The target was an EthD domain-containing protein from Nocardiaceae.

Target sequence: MITLTMLLTKRDDLTDEEFRRYYEERHVPLVARLVKARPVSYVRHHRLDNDLARRLATGRGDTVDKETTAITHITFATRTDAEHLIEAMLEPSVREALAADEGRFIAEGGIRWLTTGDPDDDSPS

Starting antibody Fv, with each chain numbered sequentially: VH: EVQLVESGGGLVQPGGSLRLSCATSGFTFSRYIMSWVRQAPGKGLVWIGEVSPDGSKTNYTPSLKDQFTISRDNAKNTLYLQMNSLRAEDTAVYYCTREMIYGSDDPDSTTSYWGQGTLVTVSS VL: DIQMTQSPSSLSASVGDRVTITCRASQDIYDYLNWYQQKPGKAPKLLIYYADELASGVPSRFSGSGSGTDFTFTISSLQPEDIATYYCQQDLYDPWTFGQGTKLEIK

Here is the predicted structure of the unmutated complex.
Amino acid sequence: MITLTMLLTKRDDLTDEEFRRYYEERHVPLVARLVKARPVSYVRHHRLDNDLARRLATGRGDTVDKETTAITHITFATRTDAEHLIEAMLEPSVREALAADEGRFIAEGGIRWLTTGDPDDDSPS
Amino acid sequence: EVQLVESGGGLVQPGGSLRLSCATSGFTFSRYIMSWVRQAPGKGLVWIGEVSPDGSKTNYTPSLKDQFTISRDNAKNTLYLQMNSLRAEDTAVYYCTREMIYGSDDPDSTTSYWGQGTLVTVSS
Amino acid sequence: DIQMTQSPSSLSASVGDRVTITCRASQDIYDYLNWYQQKPGKAPKLLIYYADELASGVPSRFSGSGSGTDFTFTISSLQPEDIATYYCQQDLYDPWTFGQGTKLEIK
Repeated sequence: MITLTMLLTKRDDLTDEEFRRYYEERHVPLVARLVKARPVSYVRHHRLDNDLARRLATGRGDTVDKETTAITHITFATRTDAEHLIEAMLEPSVREALAADEGRFIAEGGIRWLTTGDPDDDSPS
Repeated sequence: EVQLVESGGGLVQPGGSLRLSCATSGFTFSRYIMSWVRQAPGKGLVWIGEVSPDGSKTNYTPSLKDQFTISRDNAKNTLYLQMNSLRAEDTAVYYCTREMIYGSDDPDSTTSYWGQGTLVTVSS
Repeated sequence: DIQMTQSPSSLSASVGDRVTITCRASQDIYDYLNWYQQKPGKAPKLLIYYADELASGVPSRFSGSGSGTDFTFTISSLQPEDIATYYCQQDLYDPWTFGQGTKLEIK
């Protein structure tokens, strides 16, 4: 399986809860209507306001990430399926709608992308 | 209590300039996107533009961009509209608006607020 | 710019009637549609946002529905204080645009 991961930074003027509600209640439904490809999973992880990571990081001498508001995973069975979703998201009318809505809750430059998975599944078709 | 009070309207000659102010109170001004909307007499509503909470970013209706400038002073809780090269078709009531914050637990944040408006008349 | 077209331009109805106003967007705005009420001599007031969500303090006789390009605003039982002009407005694409308005009168 291959996973596309988004690291999202909220607009400074929003609270974590305002970001989460906009994302889940407005942006996710928009994506569901725009993007016809169906990944194996589409999962959002919202940062929590607790001390768990801080206690562990302090005890180890590590740092806590303060920038990332949410992590989103989009998982595909195959590289070909991932390529189809990317093409769908980059279609000009789809990209325009997504960009307009992202500006309502995500900071400028606040989306960072990476891919993960088994290297054996990352074969060009 | 949320209050938005526009001022600075009046009679101005074609080609003239005017600066409108919107004094605000009863809320944390620096949390909200602020906007200007106008309404010509007997006509509908036209969005002019908006300014981000910290004042760093503005968006305008494209046909109005060269004529109007929106700014804010968060220390004074005041929104501004600078209007230049005014024409007869700019005659309208000008409203200051506070945009809603979707997803807030505060009912006050999950609605928009509008001032009473200030009339600008552009006439010889 | 997205054009917003309301129908009808005006209507008259009796107290207690169900009133329906429609709004059409020139392109897909998904659920990003708001409804405003403007009473004579007053500033507009937000009634409905995100197609069907009631703004704070708005009576439940007001409702919205629709998605995409076609939207409906409904007053379930018209009251005398509902005399106003009603506007739809899209807030997905810049610039935000309003419908031309629908003037509602009581018979």

All structures and outcomes here were computed from models of the binding interface, and none was measured.

Trial 1 combined heavy-chain P53→Y with light-chain L92→M and was predicted to be severely damaging. P53, in CDR-H2, had rested against target D13, and L92, in CDR-L3, against target A100. Larger side chains may have crowded these spots, but the variant could not be placed reliably on the target. The starting sequence remained the working design.

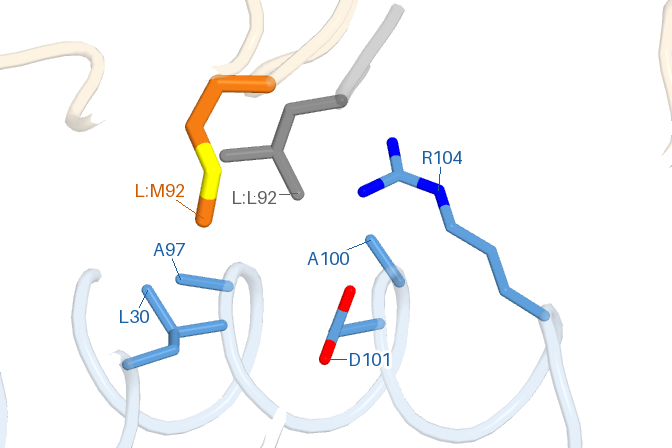
Light-chain L92→M is shown near target A97, A100 and D101, with the old side chain gray, the new one orange and target residues blue. The close-ups each come from a single predicted structure, whose polar contacts are dashed; the description keeps to bonds found in a majority of the models.

In trial 2, light-chain Y32→Q and Y50→W were predicted to be highly damaging and were dropped. Y32, in CDR-L1, had lain against target R26, L30 and D101 while hydrogen bonding to D101. Y50, in CDR-L2, had also touched R26. No dependable pose emerged. Glutamine lacks tyrosine's broad packing face and tryptophan needs more room, so either could have been responsible.

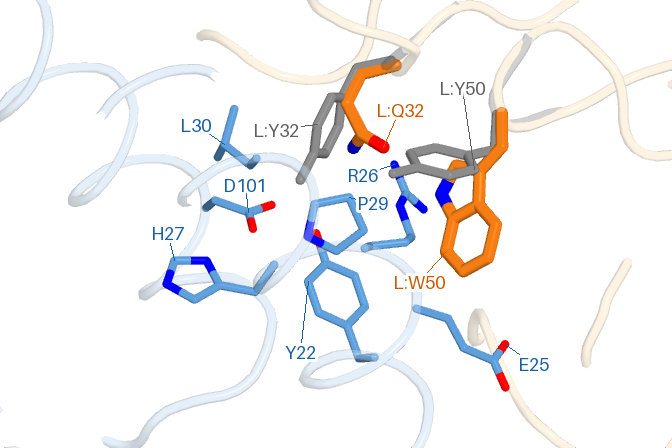
Light-chain Y32→Q and Y50→W are overlaid on the earlier pose beside target R26, L30 and D101.

Trial 3 introduced heavy-chain I33→F and light-chain D94→P, a pair predicted to be advantageous. In CDR-H1, I33 had only grazed target R11, whereas F33 packed against both R11 and R104. Aromatic rings suit arginine's long stem and flat tip, which may have helped. In CDR-L3, P94 traded the aspartate's salt bridge with R104 for packing on target A100, while heavy-chain E99 picked up a bridge to R104. Both mutations entered the working design.

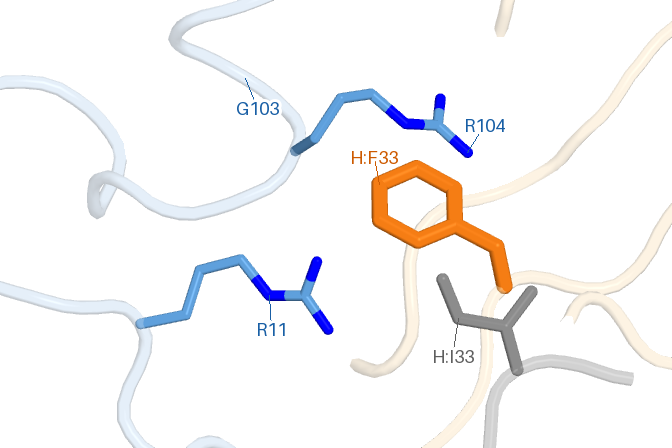
Heavy-chain I33→F is shown with target R11, G103 and R104.

Heavy-chain S30→D and light-chain Y93→R, in trial 4, were predicted to be very damaging and were discarded. S30, in CDR-H1, had brushed target D13, and Y93, in CDR-L3, had covered target A97. The variant's pose was uncertain. Plausibly, the aspartate repelled D13, or the arginine was a poor partner for a nonpolar alanine.

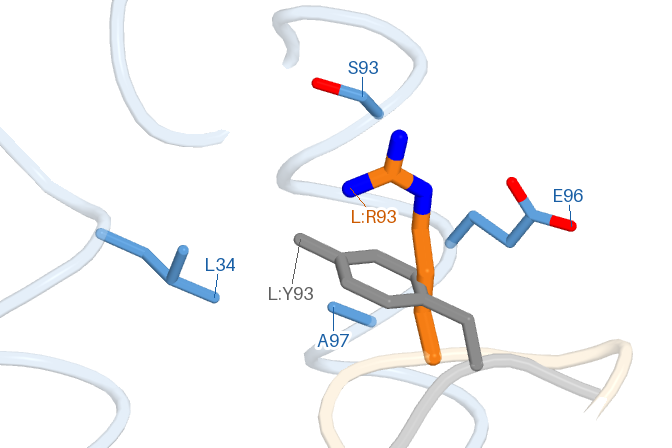
Light-chain Y93→R is shown near target S93, E96 and A97.

Trial 5 tried heavy-chain F33→R with light-chain Y30→R. The prediction was severely damaging, and neither was kept. F33 had packed on target R11 and R104, and Y30, in CDR-L1, on target L30, R33 and L34. With no reliable pose, the cause could only be inferred: each mutation replaced a ring with a positive charge beside a target arginine.

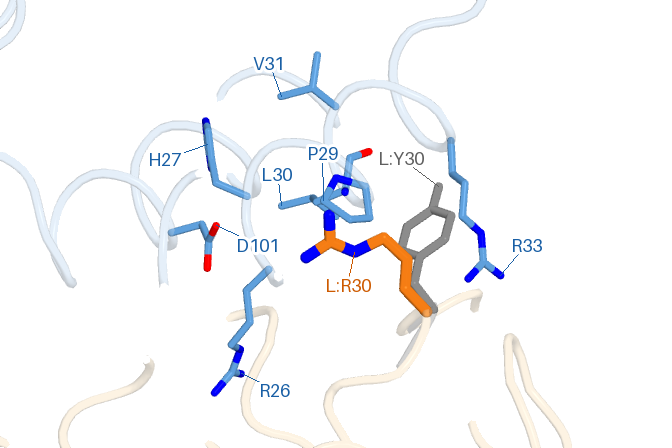
Light-chain Y30→R is overlaid on the earlier pose near target P29, L30 and R33.

Trial 6 made heavy-chain E99→R and I101→L in CDR-H3, which together were predicted to be advantageous. The new side chains did not explain this. R99 gave up the salt bridge to target R104 and found no steady partner, and L101 merely skimmed target R11 and D13, where I101 had packed on E18. However, the pose shifted. Heavy-chain Y102 now packed on R104 and made a backbone hydrogen bond with R11, so the benefit may have come from reseating the loop. Both mutations were carried forward.

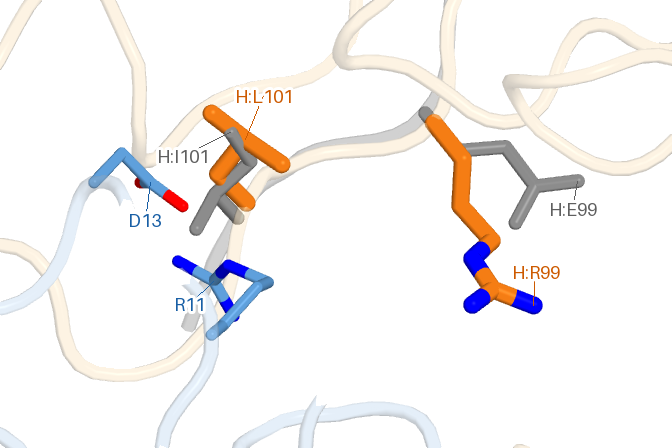
Heavy-chain I101→L and E99→R are shown with target R11 and D13, with the old binder overlaid on the new pose.

In trial 7, heavy-chain K57→R plus light-chain Y30→F was predicted to be tolerated, leaving the outcome essentially unchanged. R57, in CDR-H2, preserved the lysine's salt bridge to target E108. F30 covered target P29, L30 and R33 just as the tyrosine had, suggesting that the ring mattered more than its hydroxyl. The working design stayed as it was.

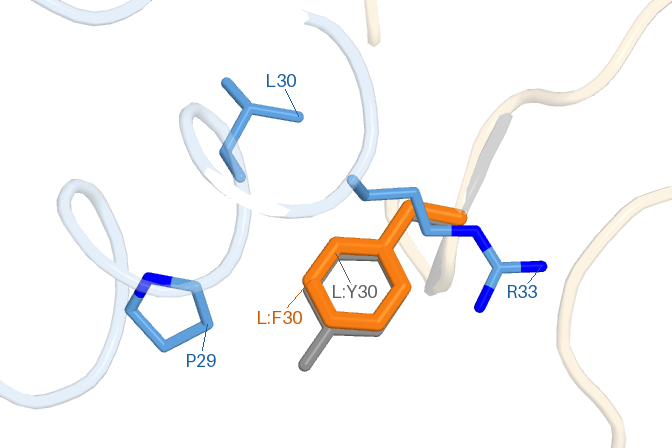
Light-chain Y30→F is shown against target P29, L30 and R33.

Trial 8, heavy-chain Y102→W with light-chain D91→F, was predicted to be strongly damaging and was set aside. Y102 had packed on target Y22 and R104. D91, in CDR-L3, had held R104 through a salt bridge and a backbone hydrogen bond. The variant had no trustworthy pose, perhaps because it added bulk around R104 while removing a complementary charge.

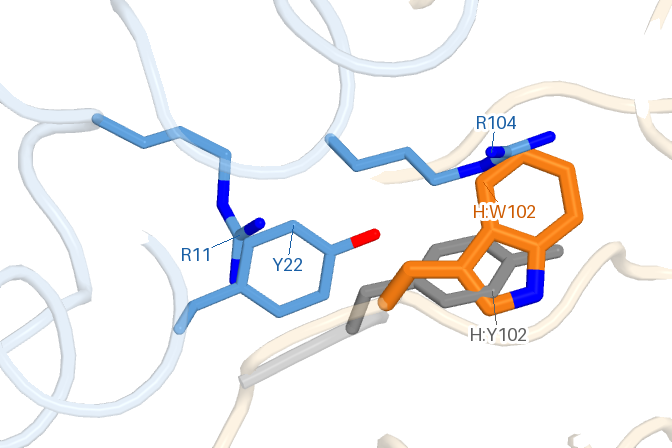
Heavy-chain Y102→W is overlaid on the earlier pose with target R11, Y22 and R104.

Heavy-chain G103→Y and D105→T, both in CDR-H3, were predicted in trial 9 to be severely damaging. Y103 kept the glycine's backbone hydrogen bond to target R21 and added packing on R21, Y22, E25 and R26. But T105 had no lasting contact, where the aspartate had touched target E18 and formed a salt bridge with R21. Light-chain D31 also lost its bridge to R26. The extra packing apparently could not offset these losses, and the pair was rejected.

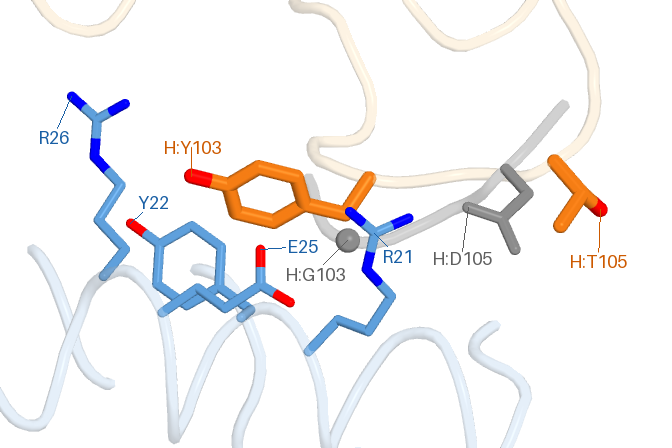
Heavy-chain G103→Y and D105→T are shown with target R21, Y22, E25 and R26, with the old binder overlaid on the new pose.

For trial 10, light-chain Y30→H and Y93→K were predicted to be highly damaging, and neither was retained. H30 left target P29, L30 and R33 to hydrogen bond with target S93 and touch A97. K93 formed a salt bridge with target E96 but lost the tyrosine's packing on S93 and A97. Light-chain D28 also lost its bridge to R33, and Y32 its packing on L30 and D101. New polar contacts seemed a poor exchange for aromatic coverage of these helices.

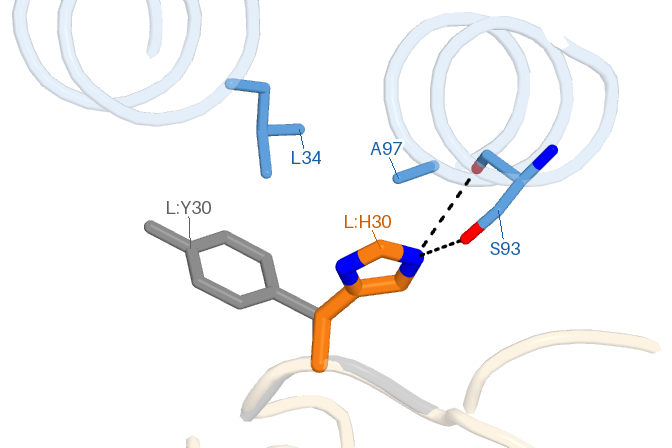
Light-chain Y30→H is shown near target L34, S93 and A97, with the old binder overlaid on the new pose.

Trial 11 paired light-chain D28→T with L92→S, and the predicted effect was very damaging. D28, in CDR-L1, had formed a salt bridge with target R33, and L92 had packed on target L30 and A97. No convincing pose was found. Threonine could not supply the charge, nor serine the hydrophobic bulk, and either loss might have mattered. Both were dropped.

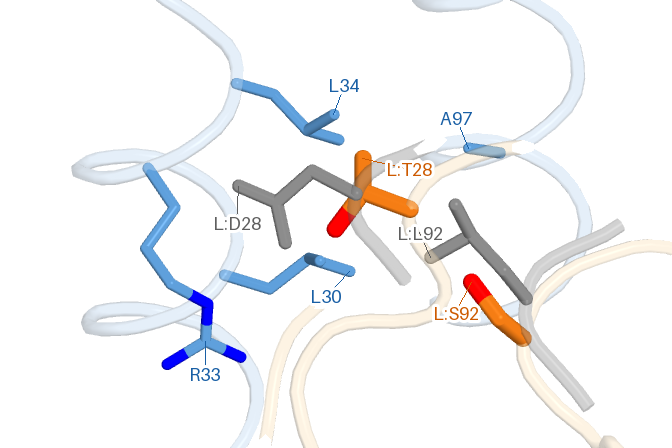
Light-chain L92→S and D28→T are shown with target L30, R33 and A97.

In trial 12, heavy-chain D54→S with light-chain Y30→F was predicted to be advantageous. Neither residue at CDR-H2 position 54 touched the target steadily, and F30 again matched tyrosine's packing, so any gain looked indirect. Heavy-chain R31 acquired hydrogen bonds with target R11 and D13 and a salt bridge with E18, although heavy-chain K57 lost its bridge to E108. The tolerated result in trial 7 hinted that D54→S mattered, but it was never tried alone. Both mutations joined the working design.

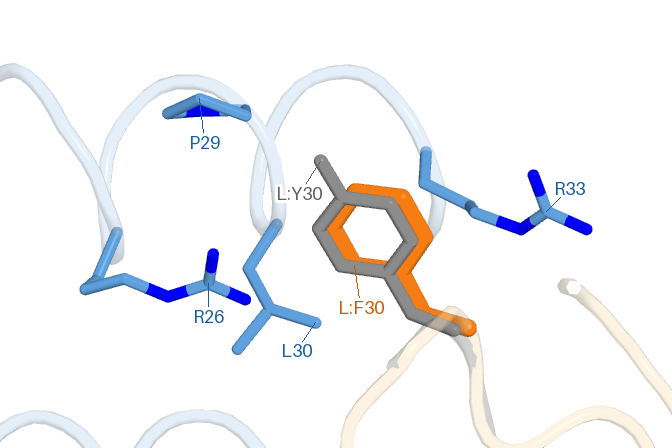
Light-chain Y30→F is shown with target R26, P29, L30 and R33.

Trial 13 combined heavy-chain L101→I with light-chain D91→L and was predicted to be severely damaging. I101 packed on target D13 and L14, improving on leucine's glancing contact, and L91 kept the backbone hydrogen bond to target R104. Yet heavy-chain R31 lost its links to D13 and E18, and F33 came off target G103. These indirect losses, or the missing negative charge near R104, may have been the cost. The working design was unchanged.

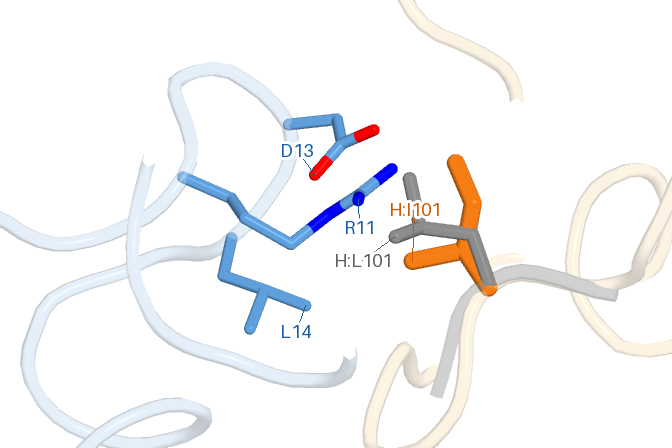
Heavy-chain L101→I is shown with target R11, D13 and L14, with the old binder overlaid on the new pose.

Heavy-chain P53→L and light-chain D31→R, in trial 14, were predicted to be damaging and were not adopted. P53 had packed on target R11, which leucine hardly reached. In CDR-L1, reversing the charge of D31 removed its salt bridge to target R26 and brought no stable replacement. Heavy-chain R31 again lost its polar links to D13 and E18.

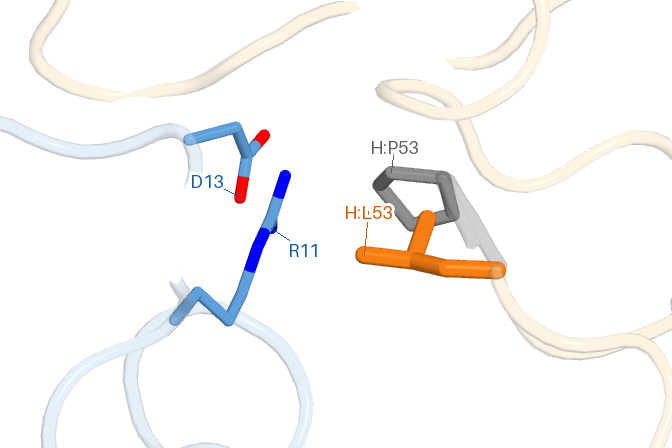
Heavy-chain P53→L is shown beside target R11 and D13.

Trial 15 brought heavy-chain L101→H and light-chain L92→Y, predicted together to be strongly damaging. H101 hydrogen bonded to target R11 and D13, but heavy-chain R31 gave up its bridge to E18 for one to target D12. Y92 kept target A97 while exchanging L30 for L34. The new bonds may have come at the expense of a better overall fit, and the pair was discarded.

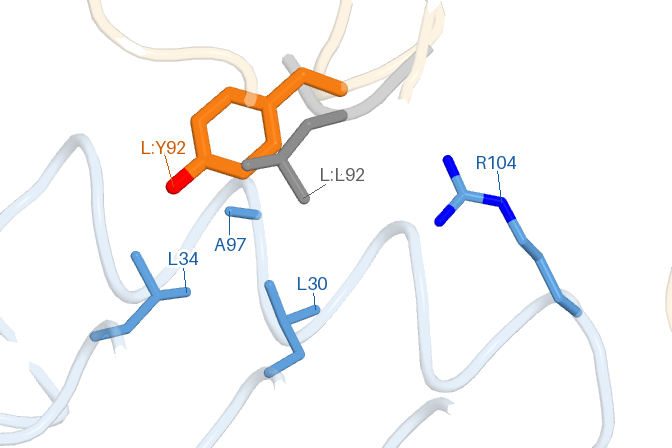
Light-chain L92→Y is shown with target L30, L34, A97 and R104.

The best design was therefore that of trial 12, carrying heavy-chain I33→F, D54→S, E99→R and I101→L, and light-chain Y30→F and D94→P. Its interface was modelled with confidence, and it was predicted to be far better than the start.

Final sequence: VH: EVQLVESGGGLVQPGGSLRLSCATSGFTFSRYFMSWVRQAPGKGLVWIGEVSPSGSKTNYTPSLKDQFTISRDNAKNTLYLQMNSLRAEDTAVYYCTRRMLYGSDDPDSTTSYWGQGTLVTVSS VL: DIQMTQSPSSLSASVGDRVTITCRASQDIFDYLNWYQQKPGKAPKLLIYYADELASGVPSRFSGSGSGTDFTFTISSLQPEDIATYYCQQDLYPPWTFGQGTKLEIK

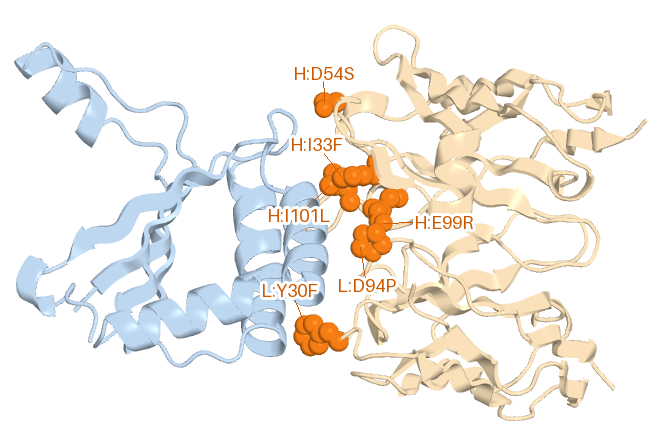
The whole final complex is shown with the target pale blue, the binder pale orange and side chains that differ from the start as orange spheres.

Against this target, the predictions favored aromatic and nonpolar coverage of the helices, bordered by matched charges. On the light chain, that meant F30 and Y32 over target L30, Y50 on R26, L92 and Y93 on A97, and P94 and W96 on A100. Acidic light-chain D28 and D31 met target R33 and R26, and D91 lay by R104.

On the heavy chain, they favored aromatic F33 against target G103 and R104, compact P53 on R11, and Y102 across Y22, E25 and R26. Heavy-chain G103 and acidic D105 held target R21, while basic R31 linked R11, D13 and E18.

The predictions disfavored variants that put charged or polar residues in place of the contacting rings, removed the acids facing target arginines, or replaced heavy-chain P53 or light-chain L92. Added contacts did not help when established ones were lost. Because mutations always came in pairs, these preferences were inferences about combinations, and no single residue's contribution was isolated.